The binder covers a patch of the target where a proline-rich loop, with a lysine partway along it, lies beside neighbouring beta strands. The target is an AMP-activated protein kinase glycogen-binding domain-containing protein from unclassified Elusimicrobiota, possibly just one domain of it, and the binder is a nanobody.

Target sequence: MKAVKTAFVYKDAKAKSVKIAGSFTSWKDVKLTKKNGVWATDIYILPGTYPYHFTVDGKKKLDPGKPKAPTGDSLVDVN

Starting binder: EVQLVESGGGLVQPGGSLRLSCTASGMVFNIAYMGWYRQAPGNQRELAATISSDGSTEYADSVKGRFTISRDKNTVYLQMNSLKPEDTAVYYCHLLLLLAPGIYRLYWGQGTQVTVSS

Backbone model:
Amino acid sequence: MKAVKTAFVYKDAKAKSVKIAGSFTSWKDVKLTKKNGVWATDIYILPGTYPYHFTVDGKKKLDPGKPKAPTGDSLVDVN
Amino acid sequence: EVQLVESGGGLVQPGGSLRLSCTASGMVFNIAYMGWYRQAPGNQRELAATISSDGSTEYADSVKGRFTISRDKNTVYLQMNSLKPEDTAVYYCHLLLLLAPGIYRLYWGQGTQVTVSS
């Protein structure tokens, strides 16, 4: 299996800091960068389904429009 | 391994009703929840309704009171009443399996078109 370049986007023009953590980061924060009014990062992830969340200015936020895990995190499906 | 077979979409007049169904087949076990997301042209995919393994349900505010989700084993049903033009979308069945503690598998159907035309 090959890792897939997976894009994560968080739209918040007023935020000062956006980070992502998920099972694919061993739950360690990875910073997003702001471009064109949106926060984004790319992470190489093996195919699978992974829980994750954003931390926006120190507060946990979920990814809008993504399914939730029973534990309260967002889920991404990497193909 | 797992396939979702959707049916029940189509064209309906405002105020009409449709019933969607979705059956999970293959190596299906330990379902955490099933349900539908929908996507209108030009919009993000959004939750319409889900039903969890314990029978608890969740609905988007925009469909609450008009849509009813129910489940019988590996088949989930969405009864859509009092349909409005803004319900026009592709409806995607989804299934979340819990394979082991903290290990999930998410499946999506191919989508079924619902068109509410005035």

Every structure and outcome here comes from computation, with nothing measured at the bench. Each design is compared with the reference, the best binder so far, initially the starting one. All substitutions are in the binder, and numbering runs sequentially along each chain instead of following an antibody scheme.

## Design 1

What happens with tryptophan in place of Tyr33 and phenylalanine in place of Tyr104? Tyr33, in CDR1, rests on target Lys68 and hydrogen-bonds to its backbone, while Tyr104, in CDR3, touches target Ala69, Pro70 and Leu75.

Prediction: The pair is expected to hurt. The binder can no longer be placed reliably. Both hydroxyl groups are gone, and the one bonding to the target may be missed.

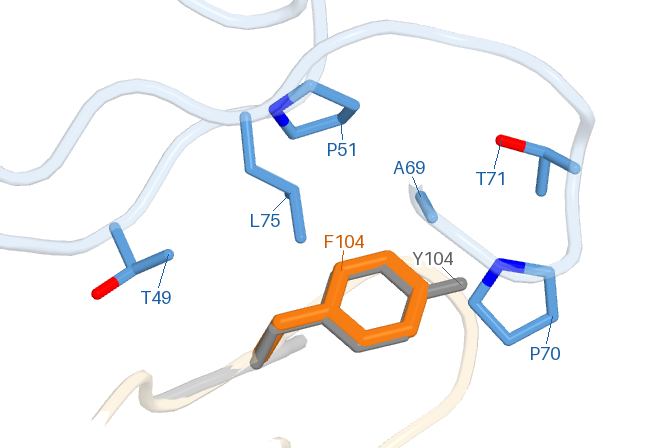
Phenylalanine in place of Tyr104, with the old side chain gray, the new one orange and target residues, including Ala69, Pro70 and Leu75, blue. Dashes in these pictures mark polar contacts in a single prediction; some don't hold up in repeat predictions, and the text doesn't count them.

## Design 2

What about isoleucine in place of Leu96 and asparagine in place of Arg105, both in CDR3? Leu96 lies against target Pro70 and Leu75, and Arg105 grazes target Thr49.

Prediction: These substitutions are expected to hurt. No clear binding arrangement emerges. Isoleucine branches nearer the backbone and may fit the nonpolar patch poorly, though either change could be responsible.

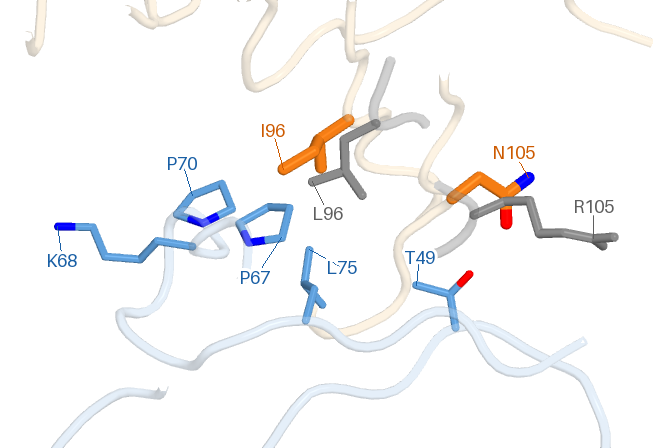
Isoleucine in place of Leu96 and asparagine in place of Arg105, near target Thr49, Pro70 and Leu75.

## Design 3

How does the binder fare with phenylalanine in place of Tyr33 and glycine in place of Arg105? The tyrosine bonds to the backbone of target Lys68, and the arginine brushes target Thr49.

Prediction: The change is expected to hurt, and it leaves the contacts uncertain. Phenylalanine cannot make tyrosine's hydrogen bond, and glycine may loosen CDR3.

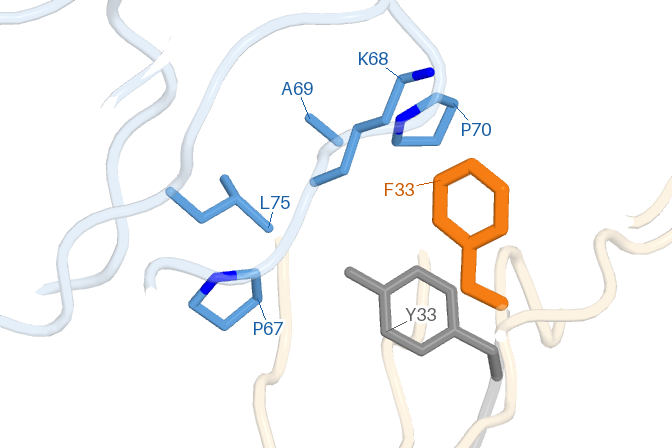
Phenylalanine in place of Tyr33, beside target Lys68, Ala69 and Pro70.

## Design 4

What follows from leucine in place of Arg105 and asparagine in place of Leu106? Arg105 just reaches target Thr49, whereas Leu106 bonds to it through the binder's backbone and leans on target Pro67 and Asp77.

Prediction: Together they are expected to hurt. The modelled complex is unreliable, but polar asparagine is plausibly a poor partner for a proline ring.

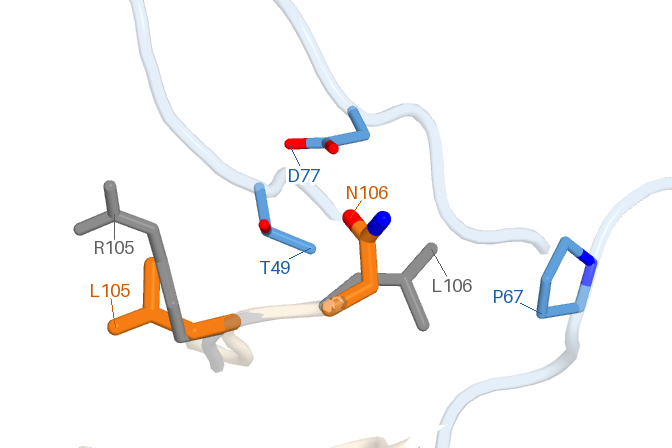
Leucine in place of Arg105 and asparagine in place of Leu106, overlaid on the reference pose near target Thr49, Pro67 and Asp77.

## Design 5

What if phenylalanine in place of Tyr33 comes with valine in place of Leu106? The tyrosine contacts target Lys68, and the leucine meets target Thr49, Pro67 and Asp77.

Prediction: This combination is expected to hurt. The binder's position becomes doubtful, perhaps because the hydroxyl is missing or the shorter valine reaches less of the target.

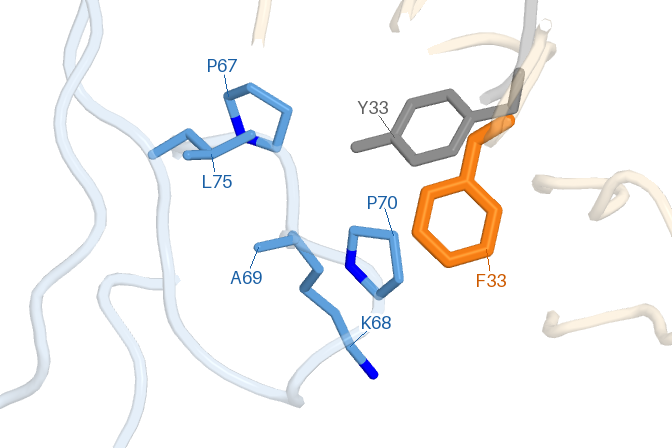
Phenylalanine in place of Tyr33, facing target Pro67, Lys68 and Pro70.

## Design 6

What comes of leucine in place of Ala32, in CDR1, and glutamine in place of Glu58, in CDR2? The old residues lightly touch target Pro70 and Lys68, respectively.

Prediction: The two are expected to hurt. No dependable contacts can be read, although removing a negative charge near the lysine is one possible cause.

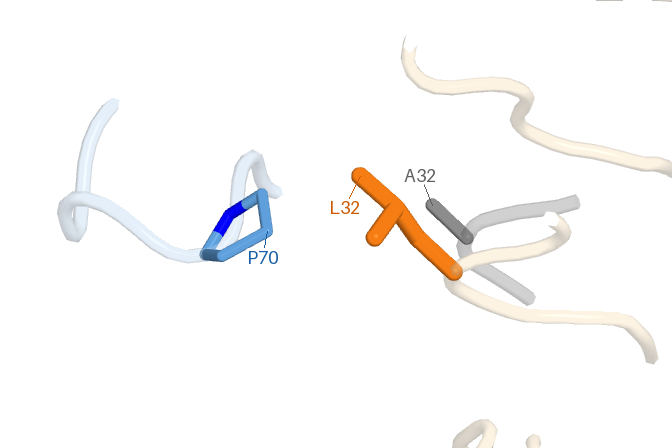
Leucine in place of Ala32, near target Pro70.

## Design 7

What is the effect of glutamine in place of Tyr33 and aspartate in place of Glu58? Tyr33 lies on target Lys68 and bonds to its backbone, while Glu58 only skims that lysine.

Prediction: The pair is expected to help greatly, and this design becomes the reference. Asp58 forms a salt bridge with target Lys68, Gln33 rests on target Pro70, and the binder's framework Tyr37 now bonds to the lysine's backbone. In CDR3, the Gly102 backbone bonds to target Ser23 and Ile103 meets target Tyr50, while Tyr104 leaves target Ala69 and Leu106 leaves target Pro67. Removing the bulky ring may let the binder settle where the shorter acid can pair with the lysine, but neither substitution can be credited alone.

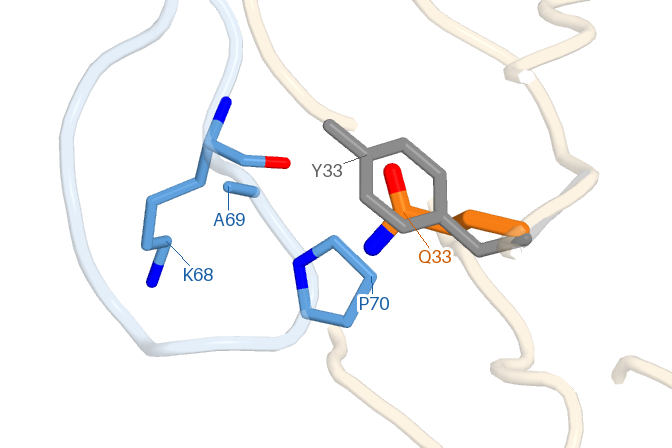
Glutamine in place of Tyr33, with the old binder overlaid on the new pose beside target Lys68, Ala69 and Pro70.

## Design 8

What happens with tyrosine in place of Gln33 and histidine in place of Gly102? Gln33 touches target Pro70, and the Gly102 backbone bonds to target Ser23.

Prediction: This is expected to hurt badly. No trustworthy arrangement is found, possibly because the larger side chains crowd the interface.

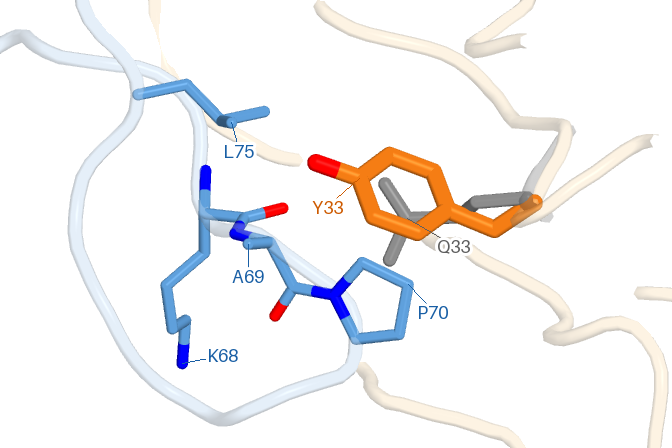
Tyrosine in place of Gln33, overlaid on the reference pose near target Lys68, Ala69 and Pro70.

## Design 9

How about glutamine in place of Gly102 and histidine in place of Tyr104? Gly102 bonds to target Ser23. Tyr104 pairs backbone to backbone with target Thr49 and lies against target Thr49, Pro51 and Leu75.

Prediction: These are expected to hurt considerably, leaving the binder without a definite placement. The loop may need glycine's flexibility, and the smaller, more polar histidine may cover the strands less well.

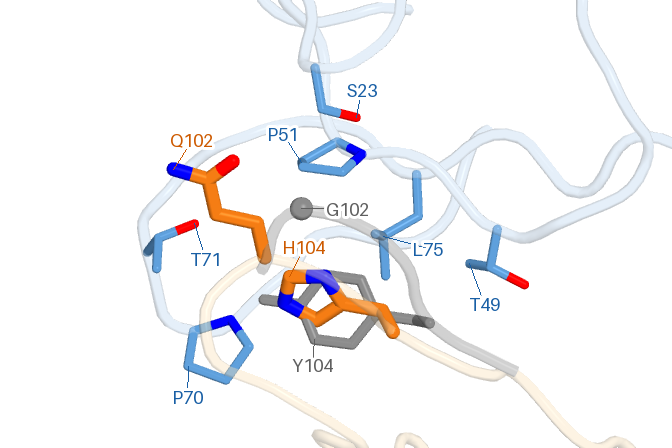
Glutamine in place of Gly102 and histidine in place of Tyr104, near target Ser23, Thr49, Pro51 and Leu75.

## Design 10

What follows from leucine in place of Ile103 and methionine in place of Leu106? Ile103 touches target Tyr50, while Leu106 touches target Thr49 and makes a backbone hydrogen bond to it.

Prediction: The change is expected to help, and both substitutions enter the reference. Met106 stretches across target Thr49, Pro67, Leu75, Val76 and Asp77, though Leu103 has no consistent partner. Gln33 gains a bond to the backbone of target Lys68, and binder Gln44 and Ser52 reach target Gly65 and Pro70, respectively. Gly102 and Tyr104 lose their backbone bonds to the target. The wider coverage, including that of flexible methionine, may outweigh these losses.

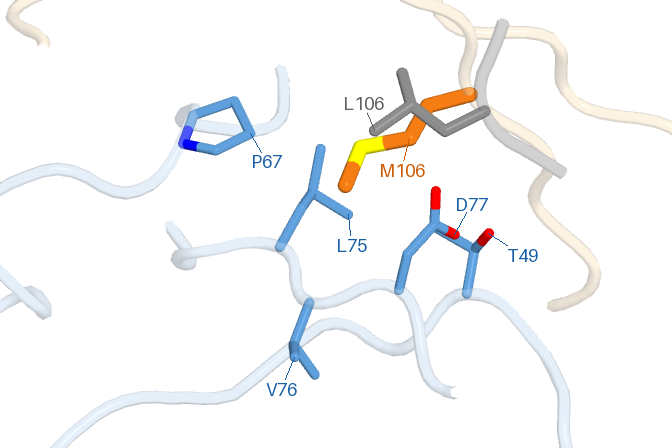
Methionine in place of Leu106, among target Thr49, Pro67, Leu75, Val76 and Asp77.

## Design 11

What about tryptophan in place of Ala32 and threonine in place of Arg105? The alanine has only a glancing contact with target Pro70, as the arginine does with target Thr49.

Prediction: Together they are expected to hurt severely. Trp32 rests on target Pro70, but binder Ser52 and Leu96 come away from it, and Gln33 loses its bond to target Lys68. Thr105 still grazes target Thr49. The large ring may be displacing better-placed neighbours.

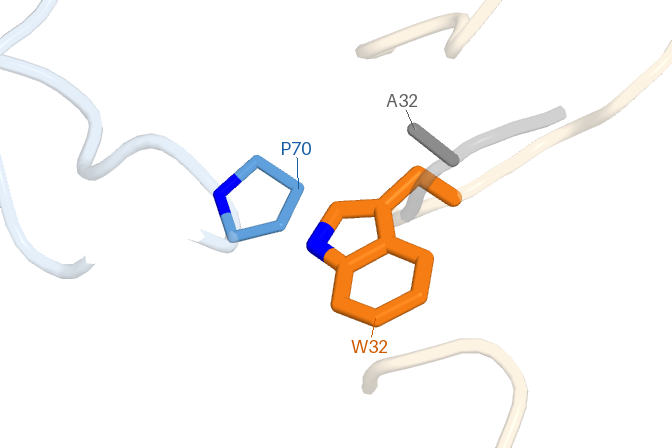
Tryptophan in place of Ala32, beside target Pro70.

## Design 12

How does the reference respond to tyrosine in place of Gln33 and glutamate in place of Asp58? Gln33 touches target Pro70 and bonds to the backbone of target Lys68, with which Asp58 forms a salt bridge.

Prediction: Restoring these starting residues is expected to hurt greatly. Tyr33 keeps the hydrogen bond and Glu58 the salt bridge, and Tyr104 gains target Ala69 and Pro70. However, binder Tyr37 loses its bond to the lysine, Ser52 leaves target Pro70, and Leu96 leaves target Ala69. The surrounding fit therefore seems to matter beyond the salt bridge itself.

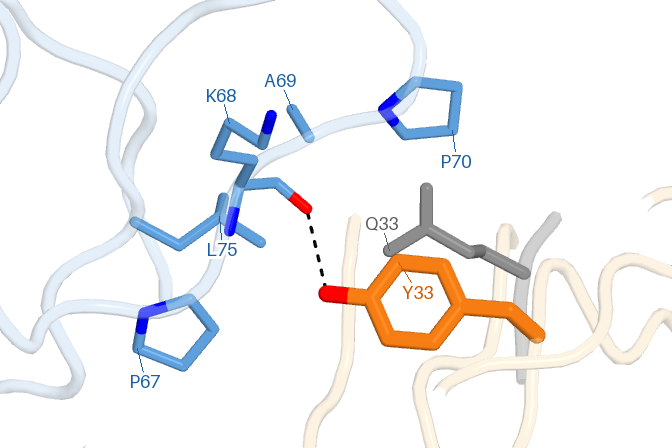
Tyrosine in place of Gln33, next to target Lys68, Ala69 and Pro70.

## Design 13

What comes of isoleucine in place of His94 and leucine in place of Met106? His94, at the base of CDR3, lies against target Pro67, and Met106 spans target Thr49, Pro67 and Leu75 through Asp77.

Prediction: The pair is expected to help, giving a new reference. Ile94 only brushes target Pro67, while Leu106 touches target Thr49 and Asp77 and regains its backbone bond to the threonine. Gly102 bonds to target Ser23 again, and Leu103 settles on target Gly48 and Tyr50. Binder Gln44, Ser52 and Leu96 give up contacts with the proline-rich loop, so the gain may come from better seating of CDR3 along the strands.

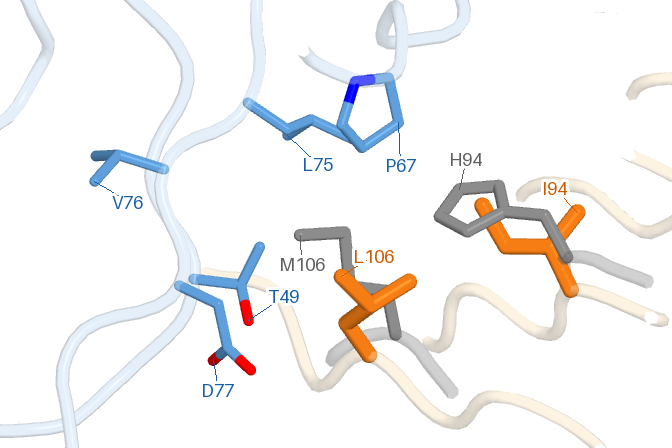
Isoleucine in place of His94 and leucine in place of Met106, near target Thr49, Pro67 and Asp77.

## Design 14

What is the effect of threonine in place of Ser52 and alanine in place of Gly102? Ser52, in CDR2, skims target Pro70, and the Gly102 backbone bonds to target Ser23.

Prediction: These substitutions are expected to hurt. Ala102 keeps the bond and adds contact with target Pro51, while Thr52 and Tyr104 both rest on target Pro70. The contacts do not explain the decline.

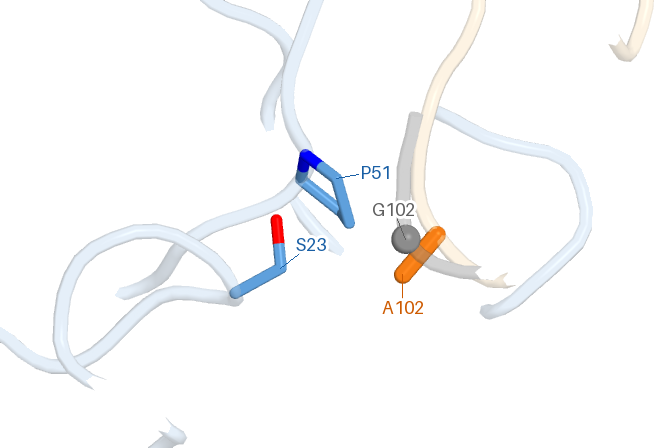
Alanine in place of Gly102, beside target Ser23 and Pro51.

## Design 15

What happens with methionine in place of Ile94 and leucine in place of Gly102? The isoleucine lightly touches target Pro67, and the glycine bonds to target Ser23.

Prediction: The change is expected to hurt badly. Neither new residue keeps a lasting contact. Leu103 leaves target Gly48 and Tyr50, and Tyr104 loses its backbone pairing with target Thr49, suggesting that bulk at position 102 may lift CDR3 off the strand.

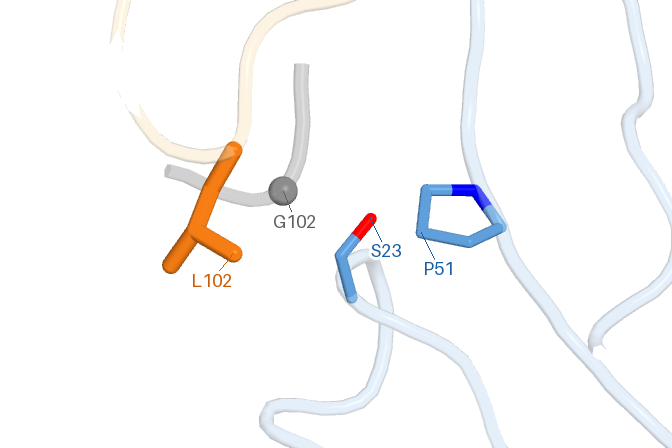
Leucine in place of Gly102, near target Ser23 and Pro51.

## Design 16

How does the present reference take tyrosine in place of Gln33 and histidine in place of Gly102? Gln33 contacts target Lys68 and Pro70, and Gly102 bonds to target Ser23.

Prediction: As in Design 8, the pair is expected to hurt severely. Tyr33 lies on target Lys68 and bonds to its backbone, but Tyr37 loses its own bond there. His102 merely grazes target Thr71, Leu103 leaves target Gly48 and Tyr50, and Tyr104 picks up target Ala69 and Pro70. The binder appears to slip back toward its starting arrangement.

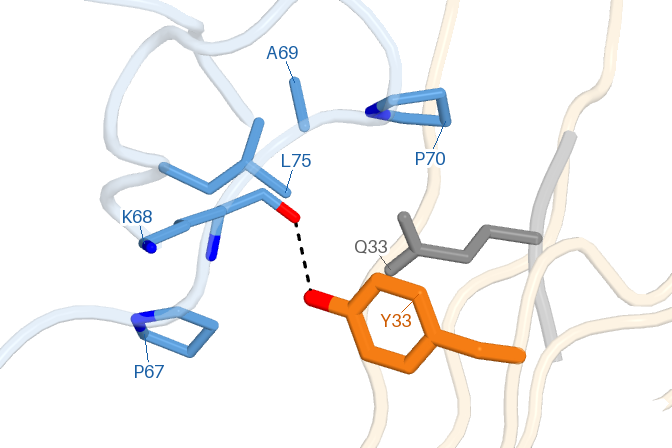
Tyrosine in place of Gln33, facing target Pro67, Lys68 and Pro70.

## Design 17

What about lysine in place of Tyr104 and isoleucine in place of Leu106? Both old residues touch target Thr49 and bond to it through their backbones. Tyr104 also covers target Pro51 and Leu75, and Leu106 meets target Asp77.

Prediction: This combination is expected to hurt greatly, and the complex cannot be modelled with confidence. A charge probably suits the nonpolar patch less than a ring does, and isoleucine's branching may spoil the neighbouring fit.

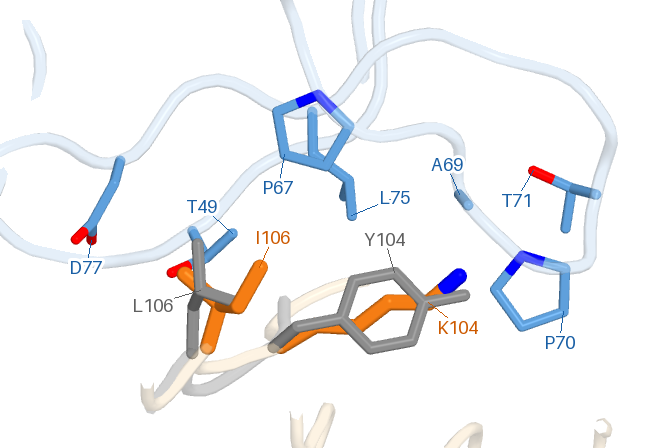
Lysine in place of Tyr104 and isoleucine in place of Leu106, overlaid on the reference pose near target Thr49, Leu75 and Asp77.

## What the predictions favor

Design 13 is the best overall and is predicted to be far better than the start. It carries glutamine in place of Tyr33, aspartate in place of Glu58, isoleucine in place of His94 and leucine in place of Ile103.

Final binder: EVQLVESGGGLVQPGGSLRLSCTASGMVFNIAQMGWYRQAPGNQRELAATISSDGSTDYADSVKGRFTISRDKNTVYLQMNSLKPEDTAVYYCILLLLLAPGLYRLYWGQGTQVTVSS

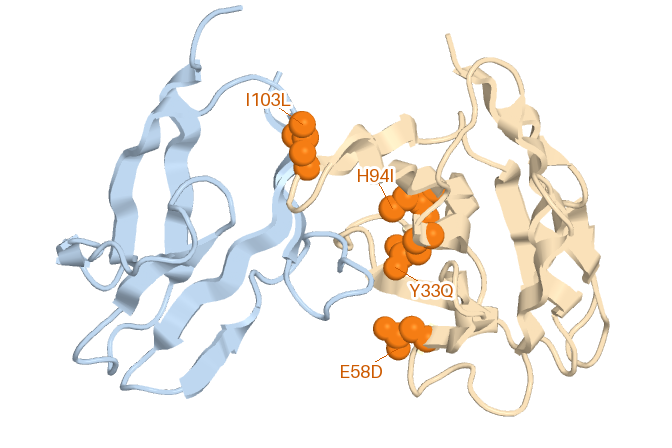
The whole final complex, with the target pale blue, the binder pale orange and the side chains that differ from the start as orange spheres.

At the target's proline-rich loop, the predictions favor binder Gln33 together with Asp58. The acid pairs with target Lys68, while Gln33 and Tyr37 bond to that lysine's backbone. Binder Tyr37 and Trp108 set aromatic rings against target Pro67, and Leu96 covers target Pro70 and Leu75.

Along the strands, they favor a CDR3 whose backbone can bond to target Ser23 and Thr49. That means glycine at 102, an aliphatic residue at 103 against target Tyr50, tyrosine at 104 over target Pro51 and Leu75, and leucine or methionine at 106, with the best design combining Leu106 and Ile94.

Because substitutions come in pairs, warnings about single binder positions remain inferences. The predictions argue against bulk at 32, aromatic rings at 33, an uncharged residue at 58, any side chain at 102, replacing Tyr104 or Arg105, and asparagine, valine or isoleucine at 106.